# Nanobody mutants against UPF0102 protein IJ21_21350

The target is UPF0102 protein IJ21_21350, from Paenibacillaceae.

Target sequence: MNNEYGRMPSALSRRHVTGRKGEQAALEHLERHGYTIIGRNWRCRSGELDLIATEGDRIVFVEVRSRRSVNRFGTPLESVDVRKQLQVRATAQVFLRARGLEHCKIRFDVIAVIIGPGGEIAELKHIEGAF

Starting nanobody: QVQLVESGGALVQPGGSLRLSCAASGFTVSDSDMRWYRQAPGKEREWVAGIFVASGSISYEDSVKGRFTISRDDARNTVYLQMNSLKPEDTAVYYCAASVALESIGGLLKTYWGQGTQVTVSS

Backbone model:
């Protein structure tokens, strides 16, 4: 029986495609800029980490924000509210403990991605040390 | 012991071609992000091309796209940079770099660099 593993409706598929495109673009941006990806969508009870990368001796936790260009209303895409910041920080500590990396330098970044009408990457903004 | 050895740099006329090699030992190139960088006189080092494990993709800096090709020979544990339609602005020391996971530091990554190979494009 197909339940949670079955095919998604078309509308939900578009949101998932936009999110995956934004995350893929962010991942490729990081790779081109000398980061190495060591985790994607890492999850625990405290929450989820979108991308986890290394830059030299530093571990960088990257929150990826994406939307289509026609949806430019509301707060700036790169803005992350305090509750989300606290959640990401807590989840990062669980990750560091699980991997024995509590001694490493860390940083929290945001990558904001705007997906254009043709599905292309219209804008990408990488904010180092966003929170 | 991790080691990267570049070769193939030379003096070449504009429009010419060169193939750079980066022979790796002490790790498997297919398990690591492999990158080419270059540094022109008086300029900061810049990324040129890479083969990336997480994305499974190959990517190039815009000014070399369509002229340069990065490739990997897993059997020889070697990465190549084929450079065609060379221009004077391609003159630089070219470096191979690898991001290698080391058990001695808990699987954390360390970047290793070759010594570089000089490419000179002169009319």
């Amino acid at each position: 029986m197909n339940n949670e593993y079955g095919r998604m409706p078309s509308a939900l598929s578009r949101r998932h495609v936009t999110g995956r495109k934004g995350e893929q673009a962010a991942l490729e941006h990081l790779e081109r800029h000398g980061y190495t990806i060591i985790g994607r969508n890492w999850r625990c009870r405290s929450g989820e980490l979108d991308l986890i990368a290394t830059e030299g001796d530093r571990i960088v936790f990257v929150e990826v924000r994406s939307r289509r260009s026609v949806n430019r209303f509301g707060t700036p895409l790169e803005s992350v509210d305090v509750r989300k910041q606290l959640q990401v920080r807590a989840t990062a500590q669980v990750f560091l403990r699980a991997r024995g990396l509590e001694h490493c330098k860390i940083r929290f970044d945001v990558i904001a991605v705007i997906i254009g009408p043709g599905g292309e990457i219209a804008e990408l903004k990488h904010i180092e040390g966003a929170f | 012991q991790v080691q990267l050895v570049e070769s193939g740099g030379a003096l070449v006329q504009p429009g010419g071609s060169l193939r750079l090699s980066c022979a790796a030992s002490g790790f498997t190139v297919s398990d690591s992000d492999m990158r080419w960088y270059r540094q022109a006189p008086g300029k900061e080092r810049e990324w040129v091309a890479g083969i990336f494990v997480a994305s499974g993709s190959i990517s190039y800096e815009d000014s070399v796209k369509g002229r340069f090709t990065i490739s990997r020979d897993d059997a020889r544990n070697t990465v190549y940079l084929q450079m065609n339609s060379l221009k004077p602005e391609d003159t630089a020391v070219y470096y191979c770099a690898a991001s290698v996971a080391l058990e001695s530091i808990g699987g954390l990554l360390k970047t290793y660099w070759g010594q570089g190979t000089q490419v000179t494009v002169s009319s």

Every structure and binding outcome here is a computed prediction, with no experiment behind it.

## F52R

If you make F52R in this binder, predicted binding to the target drops sharply. In CDR2, F52 rests against the target's helical residue E31, while the arginine mutant has no reliable docking position. You might expect arginine to pair with that glutamate, but the site seems to prefer a flat, nonpolar ring against the glutamate's carbon chain. The starting design remains the running best.

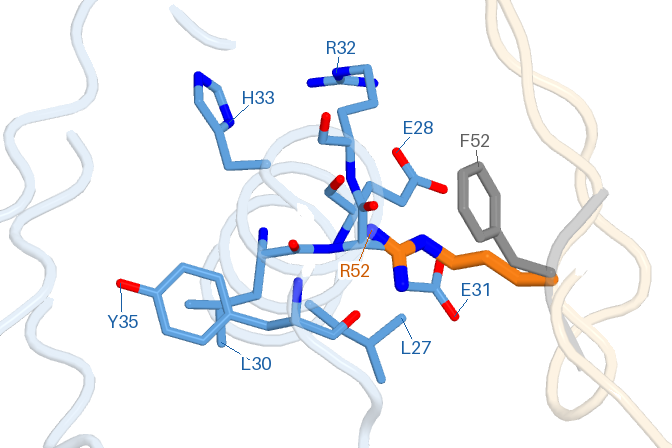
F52R laid onto the earlier pose, with the old side chain gray, the new one orange and target residues, including E31 and R32, blue. Here and below, any dashes link polar atoms that lie close in one sampled model; some don't hold up in repeat predictions, and the text doesn't count them.

## S55K and S59G

S55K with S59G likely makes the nanobody a far looser binder in the prediction. Both serines sit in CDR2, where S55 hydrogen-bonds to target E31 through its backbone and side chain, and S59 bonds to and leans on target R32. The mutant cannot be placed with confidence. Lysine may be too long and glycine gives up a hydroxyl, but the two effects cannot be separated.

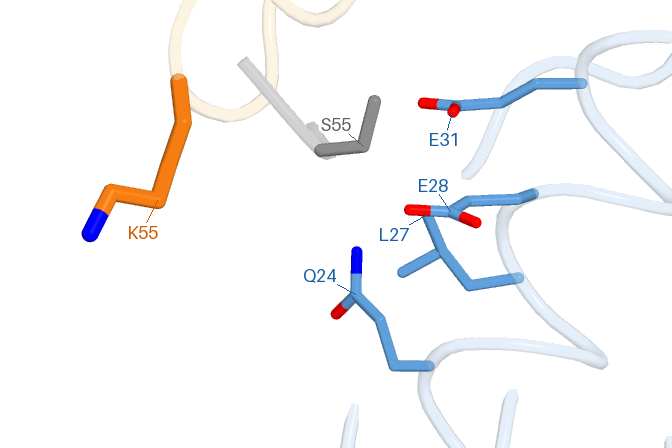
S55K laid onto the earlier pose, beside target Q24, L27, E28 and E31.

## S99P

S99P leaves the binder's predicted hold on the target much tighter. The contacts don't explain this: CDR3 residue S99 hydrogen-bonds to target T36, proline only grazes it, and binder L108 also loses contact with target I59. Since proline restricts the backbone, it may set the loop in a useful shape. This mutant becomes the running best.

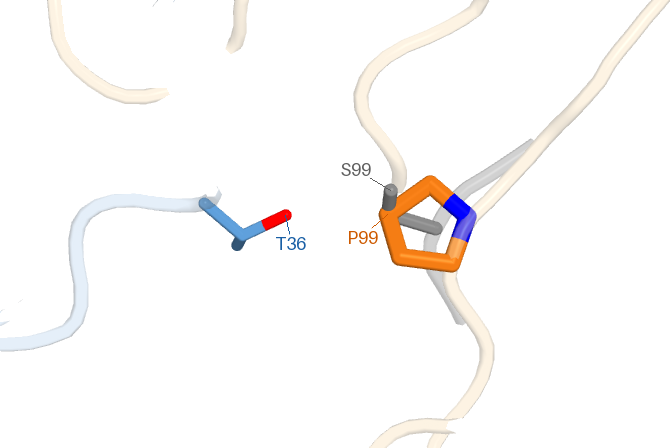
S99P beside target T36.

## R35W

Our model suggests that R35W severely hinders recognition of the target. Binder R35, in CDR1, hydrogen-bonds to the backbone of target E31 and Y35 and lies against G34 between them. With tryptophan, no convincing complex forms. A rigid indole presumably cannot reproduce the reach and spread of arginine's hydrogen-bond donors, so R35 stays.

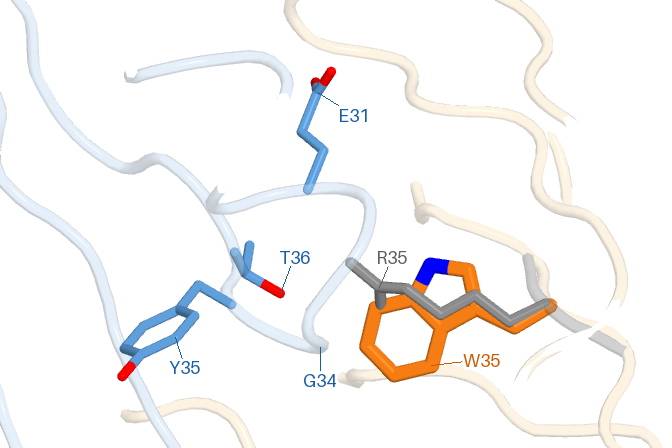
R35W laid onto the earlier pose, near target E31, G34, Y35 and T36.

## F52Y and S55T

It would seem that F52Y with S55T leaves predicted affinity far lower. The original CDR2 residues both contact target E31, and the mutant finds no dependable binding mode. These mutations add only a hydroxyl and a methyl, which suggests that at least one of the positions has little room to spare. Neither is kept.

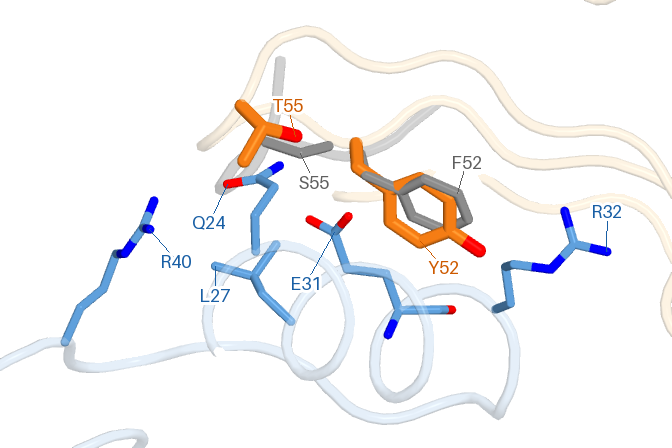
F52Y and S55T laid onto the earlier pose, with target Q24, L27, E31, R32 and R40.

## A54F and P99H

The A54F/P99H mutant's predicted affinity probably stays level with the running best. In CDR2, A54 touches target I37, whereas phenylalanine also covers L27, I38, G39 and R40. In CDR3, H99 replaces proline's light touch on target T36 with a hydrogen bond and rests on G34.

Meanwhile, binder D33 no longer sits near the like-charged target E31, but binder S55 loses its backbone bond to that residue. Gains and losses may cancel, and the running best is unchanged.

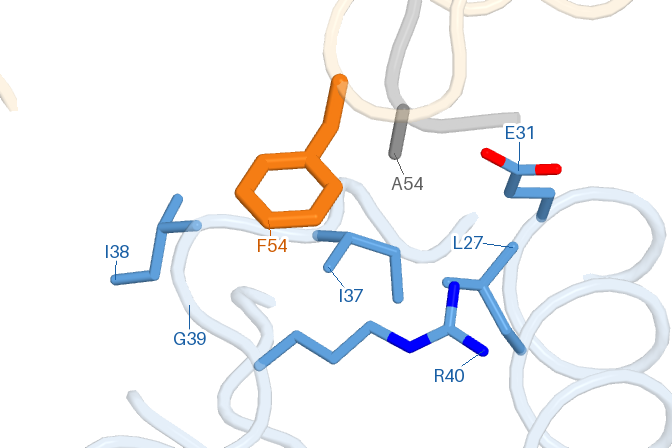
A54F with target L27, E31 and I37 through R40.

## A101R

If you make A101R, computed binding stays about where it is. Binder A101, in CDR3, has no lasting contact with the target, and arginine only brushes target I38. The position appears too peripheral for the added charge to matter, so alanine stays.

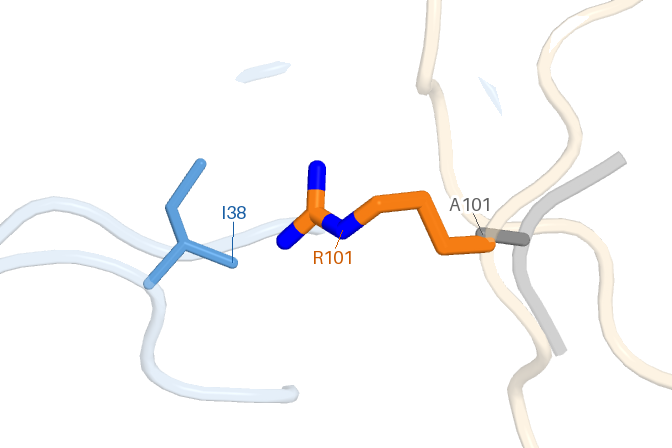
A101R beside target I38.

## S59Q and I105L

S59Q with I105L is predicted to make a tighter binder than the running best. Q59 preserves serine's hydrogen bond and packing with target R32, and its longer side chain also lies against target E28 and bonds to its backbone. Nearby, the backbones of binder A54 and S55 gain bonds to target R40 and Q24, respectively, and binder S57 settles against E28.

CDR3 position 105 makes no steady contact with either side chain. That points to glutamine as the likelier cause, although no mutant isolates it. Both mutations are carried forward.

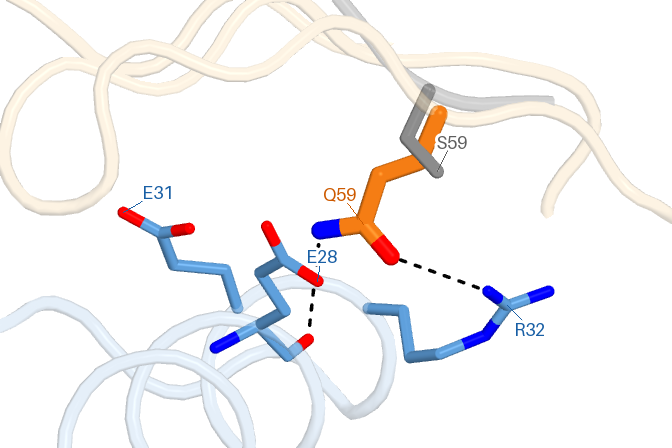
S59Q with target E28, E31 and R32.

## P99A and A101I

P99A with A101I leaves the modelled hold on the target looser. In the running best, binder P99 rests on target T36, which alanine hardly reaches, and I101 is no more engaged than A101. Binder D33 gains a hydrogen bond to T36, while binder S57 comes off target E28. Losing proline's stiffness is a plausible cause, though isoleucine could contribute, and the pair is dropped.

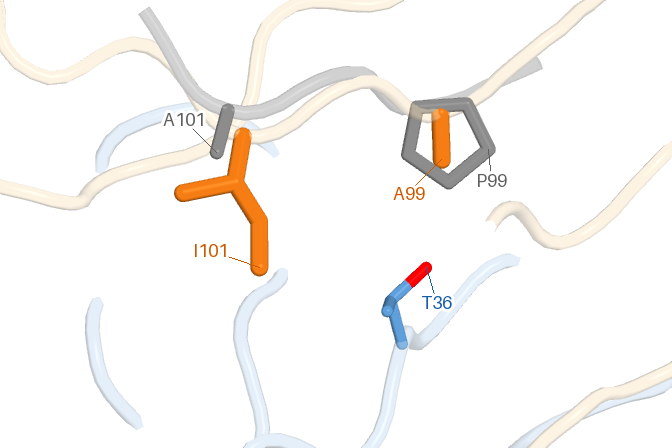
P99A and A101I with target T36.

## S55N

The model suggests that S55N badly hinders recognition. Binder S55 now bonds to target Q24 and E31 through its backbone, and to E31 through its hydroxyl. Asparagine can form hydrogen bonds too, yet this mutation alone leaves no trustworthy pose. Polarity is apparently not enough here, and serine's size and geometry seem to matter.

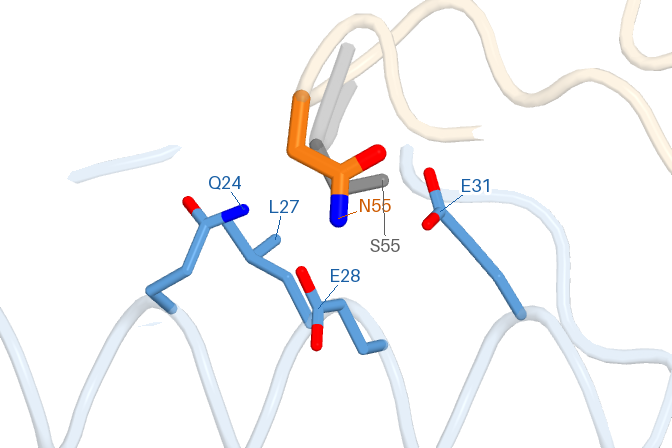
S55N laid onto the earlier pose, among target Q24, L27, E28 and E31.

## P99G

It would seem that P99G leaves computed affinity much lower. Glycine loses proline's contact with target T36, although binder D33 gains a bond there. The changes extend to CDR2, where S55 loses its backbone bond to target Q24, S57 leaves target E28, and Q59 loses its bond to the E28 backbone. Flexibility at the base of CDR3 may unsettle the wider interface, and proline stays.

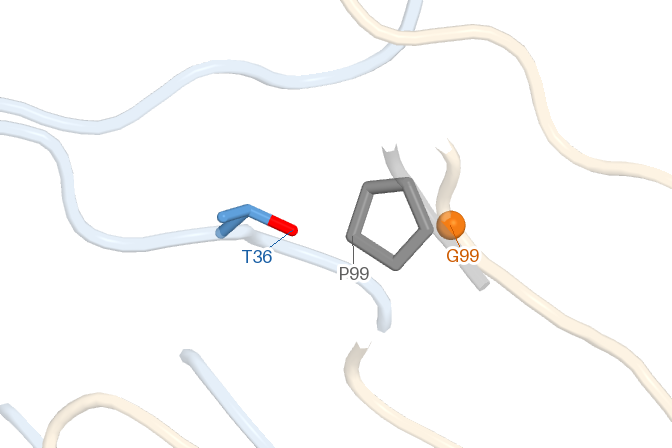
P99G beside target T36.

## S55Y and L108G

The S55Y/L108G mutant's predicted affinity probably sinks far below the running best. Tyrosine trades serine's bonds to target Q24 and E31 for packing against L27, I37 and R40. In CDR3, L108 leans on target L101, while glycine merely skims target G56.

The whole binder shifts, taking its D33 away from target E31 and costing its A54 the backbone bonds to E31 and R40. The bulky ring may be pushing CDR2 out of place, though losing leucine could also matter. Neither mutation is kept.

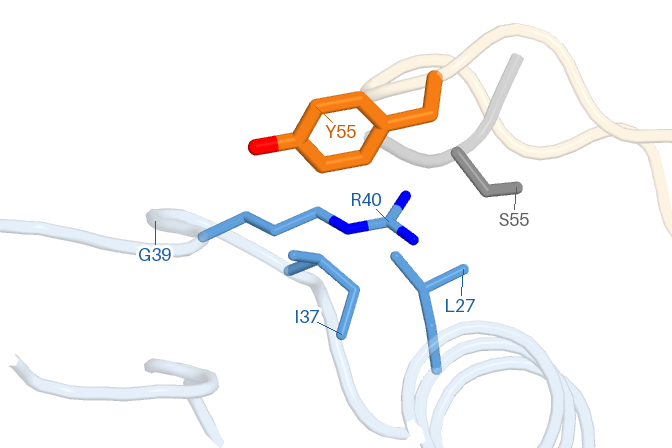
S55Y with the old binder laid onto the new pose, near target L27, I37, G39 and R40.

## Q59Y

If you make Q59Y, predicted binding falls steeply. Tyrosine still lies against target E28 and R32 and bonds to E28, but lacks glutamine's bonds to R32 and the E28 backbone. Binder A54 and S55 lose their backbone bonds to target R40 and Q24, and binder S57 leaves E28.

New contacts from binder D33 to target T36 and binder A54 to target L27 apparently do not compensate. A flexible amide seems better suited to bridging this helical turn, so Q59 stays.

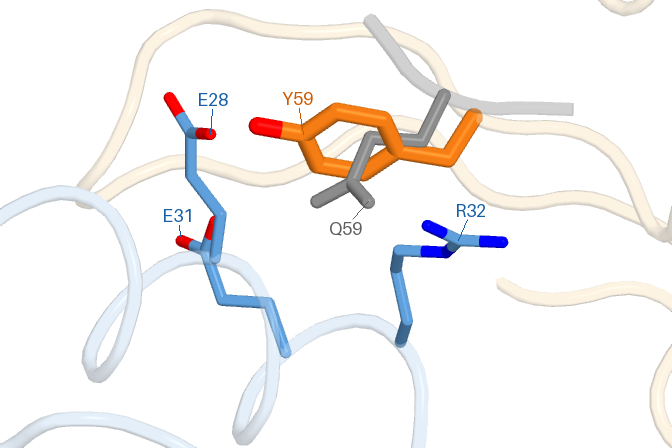
Q59Y with target E28, E31 and R32.

## F52H and A54Y

F52H with A54Y is expected to make a far looser binder. Binder F52 lies on target E31, while binder A54 touches target I37 and bonds through its backbone to E31 and R40. The mutant has no reliable placement. Because a ring at position 54 is tolerated in A54F/P99H, the polar histidine is the stronger suspect, but that is an inference.

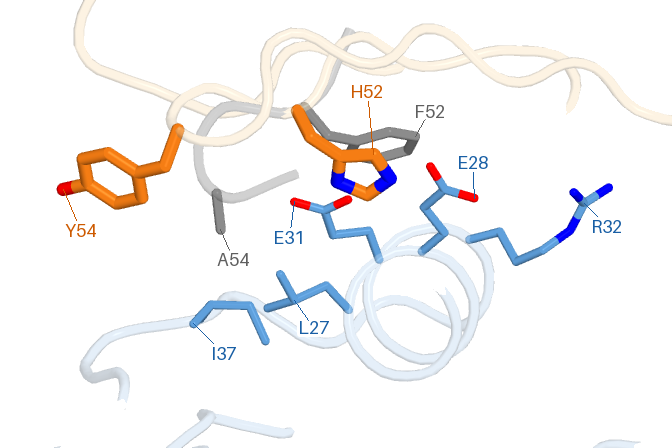
A54Y and F52H laid onto the earlier pose, with target L27, E28, E31, R32 and I37.

## R35L

R35L leaves the predicted grip much looser than that of the running best. Leucine makes no stable contact, so arginine's bonds to the backbone of target E31 and Y35 disappear, along with its packing on G34. Binder A54 also loses its backbone bond to E31, while binder L109 picks up target I38. Together with R35W, this suggests that the exposed backbone needs a long, polar partner.

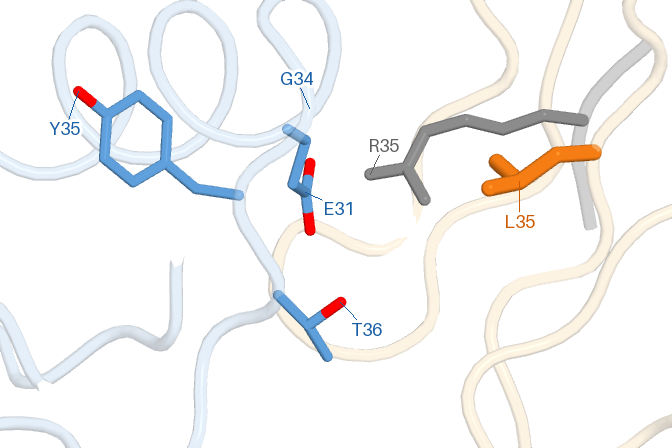
R35L with target E31, G34, Y35 and T36.

## V53W and S55R

Our model suggests that V53W with S55R greatly impairs recognition. In CDR2, V53 only grazes target E31, whereas S55 bonds to both E31 and Q24. With both enlarged, the binder no longer docks convincingly. Crowding at position 55 would fit every other replacement of that serine, although tryptophan may add trouble of its own. The running best stands.

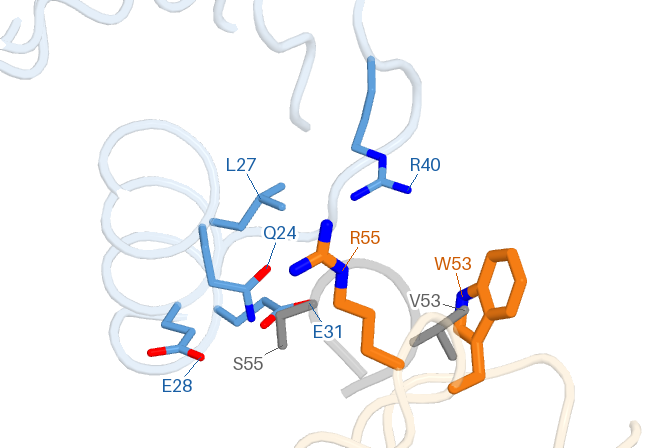
S55R and V53W laid onto the earlier pose, near target Q24, L27, E28, E31 and R40.

## I58T and S104N

It would seem that I58T with S104N leaves predicted affinity roughly where it was. Neither position, in CDR2 and CDR3 respectively, steadily contacts the target before or after. Binder A54 gains contact with target L27 but loses its backbone bond to R40, binder S55 loses its bond to target Q24, and binder S57 leaves target E28. Those contacts alone therefore seem not to decide the outcome. The pair is not carried forward.

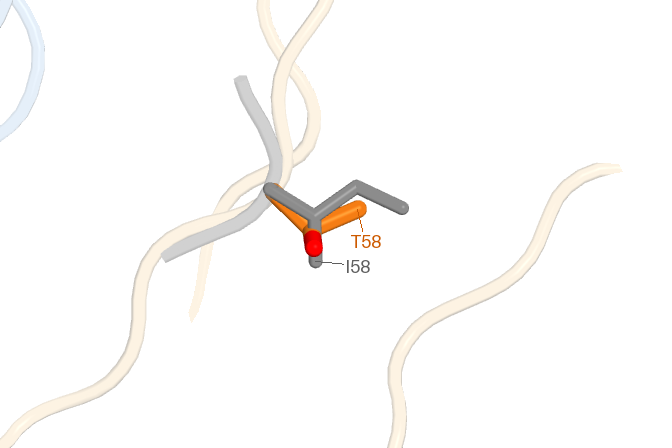
I58T, with no target residue close enough to be drawn.

## G106R and L109A

The G106R/L109A mutant's predicted affinity probably rises above the running best. In CDR3, G106 has no steady contact, while arginine lightly touches target R99, G100 and L101. Alanine gives up the packing of binder L109 against target T36 and T54. These contacts don't readily explain the gain, and neither mutation is tested alone. Both are kept.

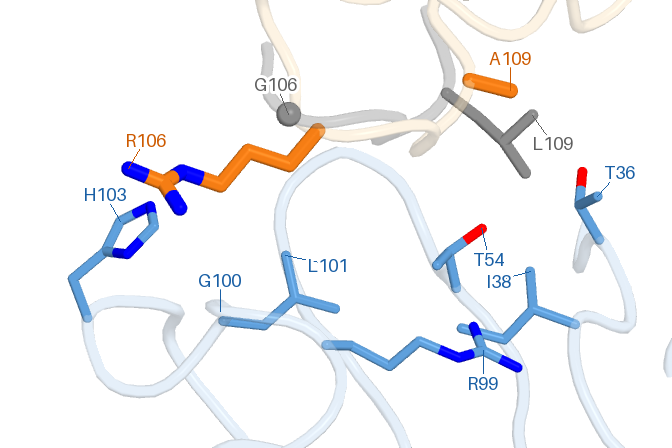
L109A and G106R with target residues including T36, T54, R99, G100 and L101.

## The overall best and what the predictions favor

The best design carries S59Q, S99P, I105L, G106R and L109A. It has a confidently modelled interface and is predicted to bind far better than the starting nanobody.

Final sequence: QVQLVESGGALVQPGGSLRLSCAASGFTVSDSDMRWYRQAPGKEREWVAGIFVASGSIQYEDSVKGRFTISRDDARNTVYLQMNSLKPEDTAVYYCAAPVALESLRGLAKTYWGQGTQVTVSS

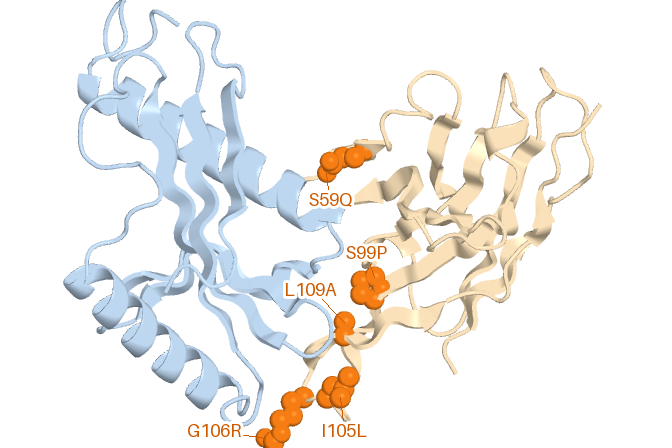
The whole final complex, with the target pale blue, the binder pale orange and side chains that differ from the start as orange spheres.

The predictions favor a binder that grips the target helix from Q24 to R32 and the turn just after it. On the binder, that means arginine at 35 to bond to exposed backbone, phenylalanine at 52 against target E31 and R32, and a small serine at 55 bonding to E31. Glutamine at binder position 59 bridges target E28 and R32. Binder W47, A54, S57 and L108 add packing against target R32, I37, E28 and L101, respectively.

In CDR3, the predictions favor proline at 99, apparently for loop shape more than contact, although histidine holds level when paired with A54F. Binder R106 and A109 are favored as a pair.

They disfavor hydrophobic replacements for binder R35, more polar residues at 52, anything larger than serine at 55, tyrosine at 59 and glycine at 99. Placing new positive charges beside target E31 also fares badly in each mutant that does so, which suggests that close fit and hydrogen-bond geometry matter more here than simple charge matching.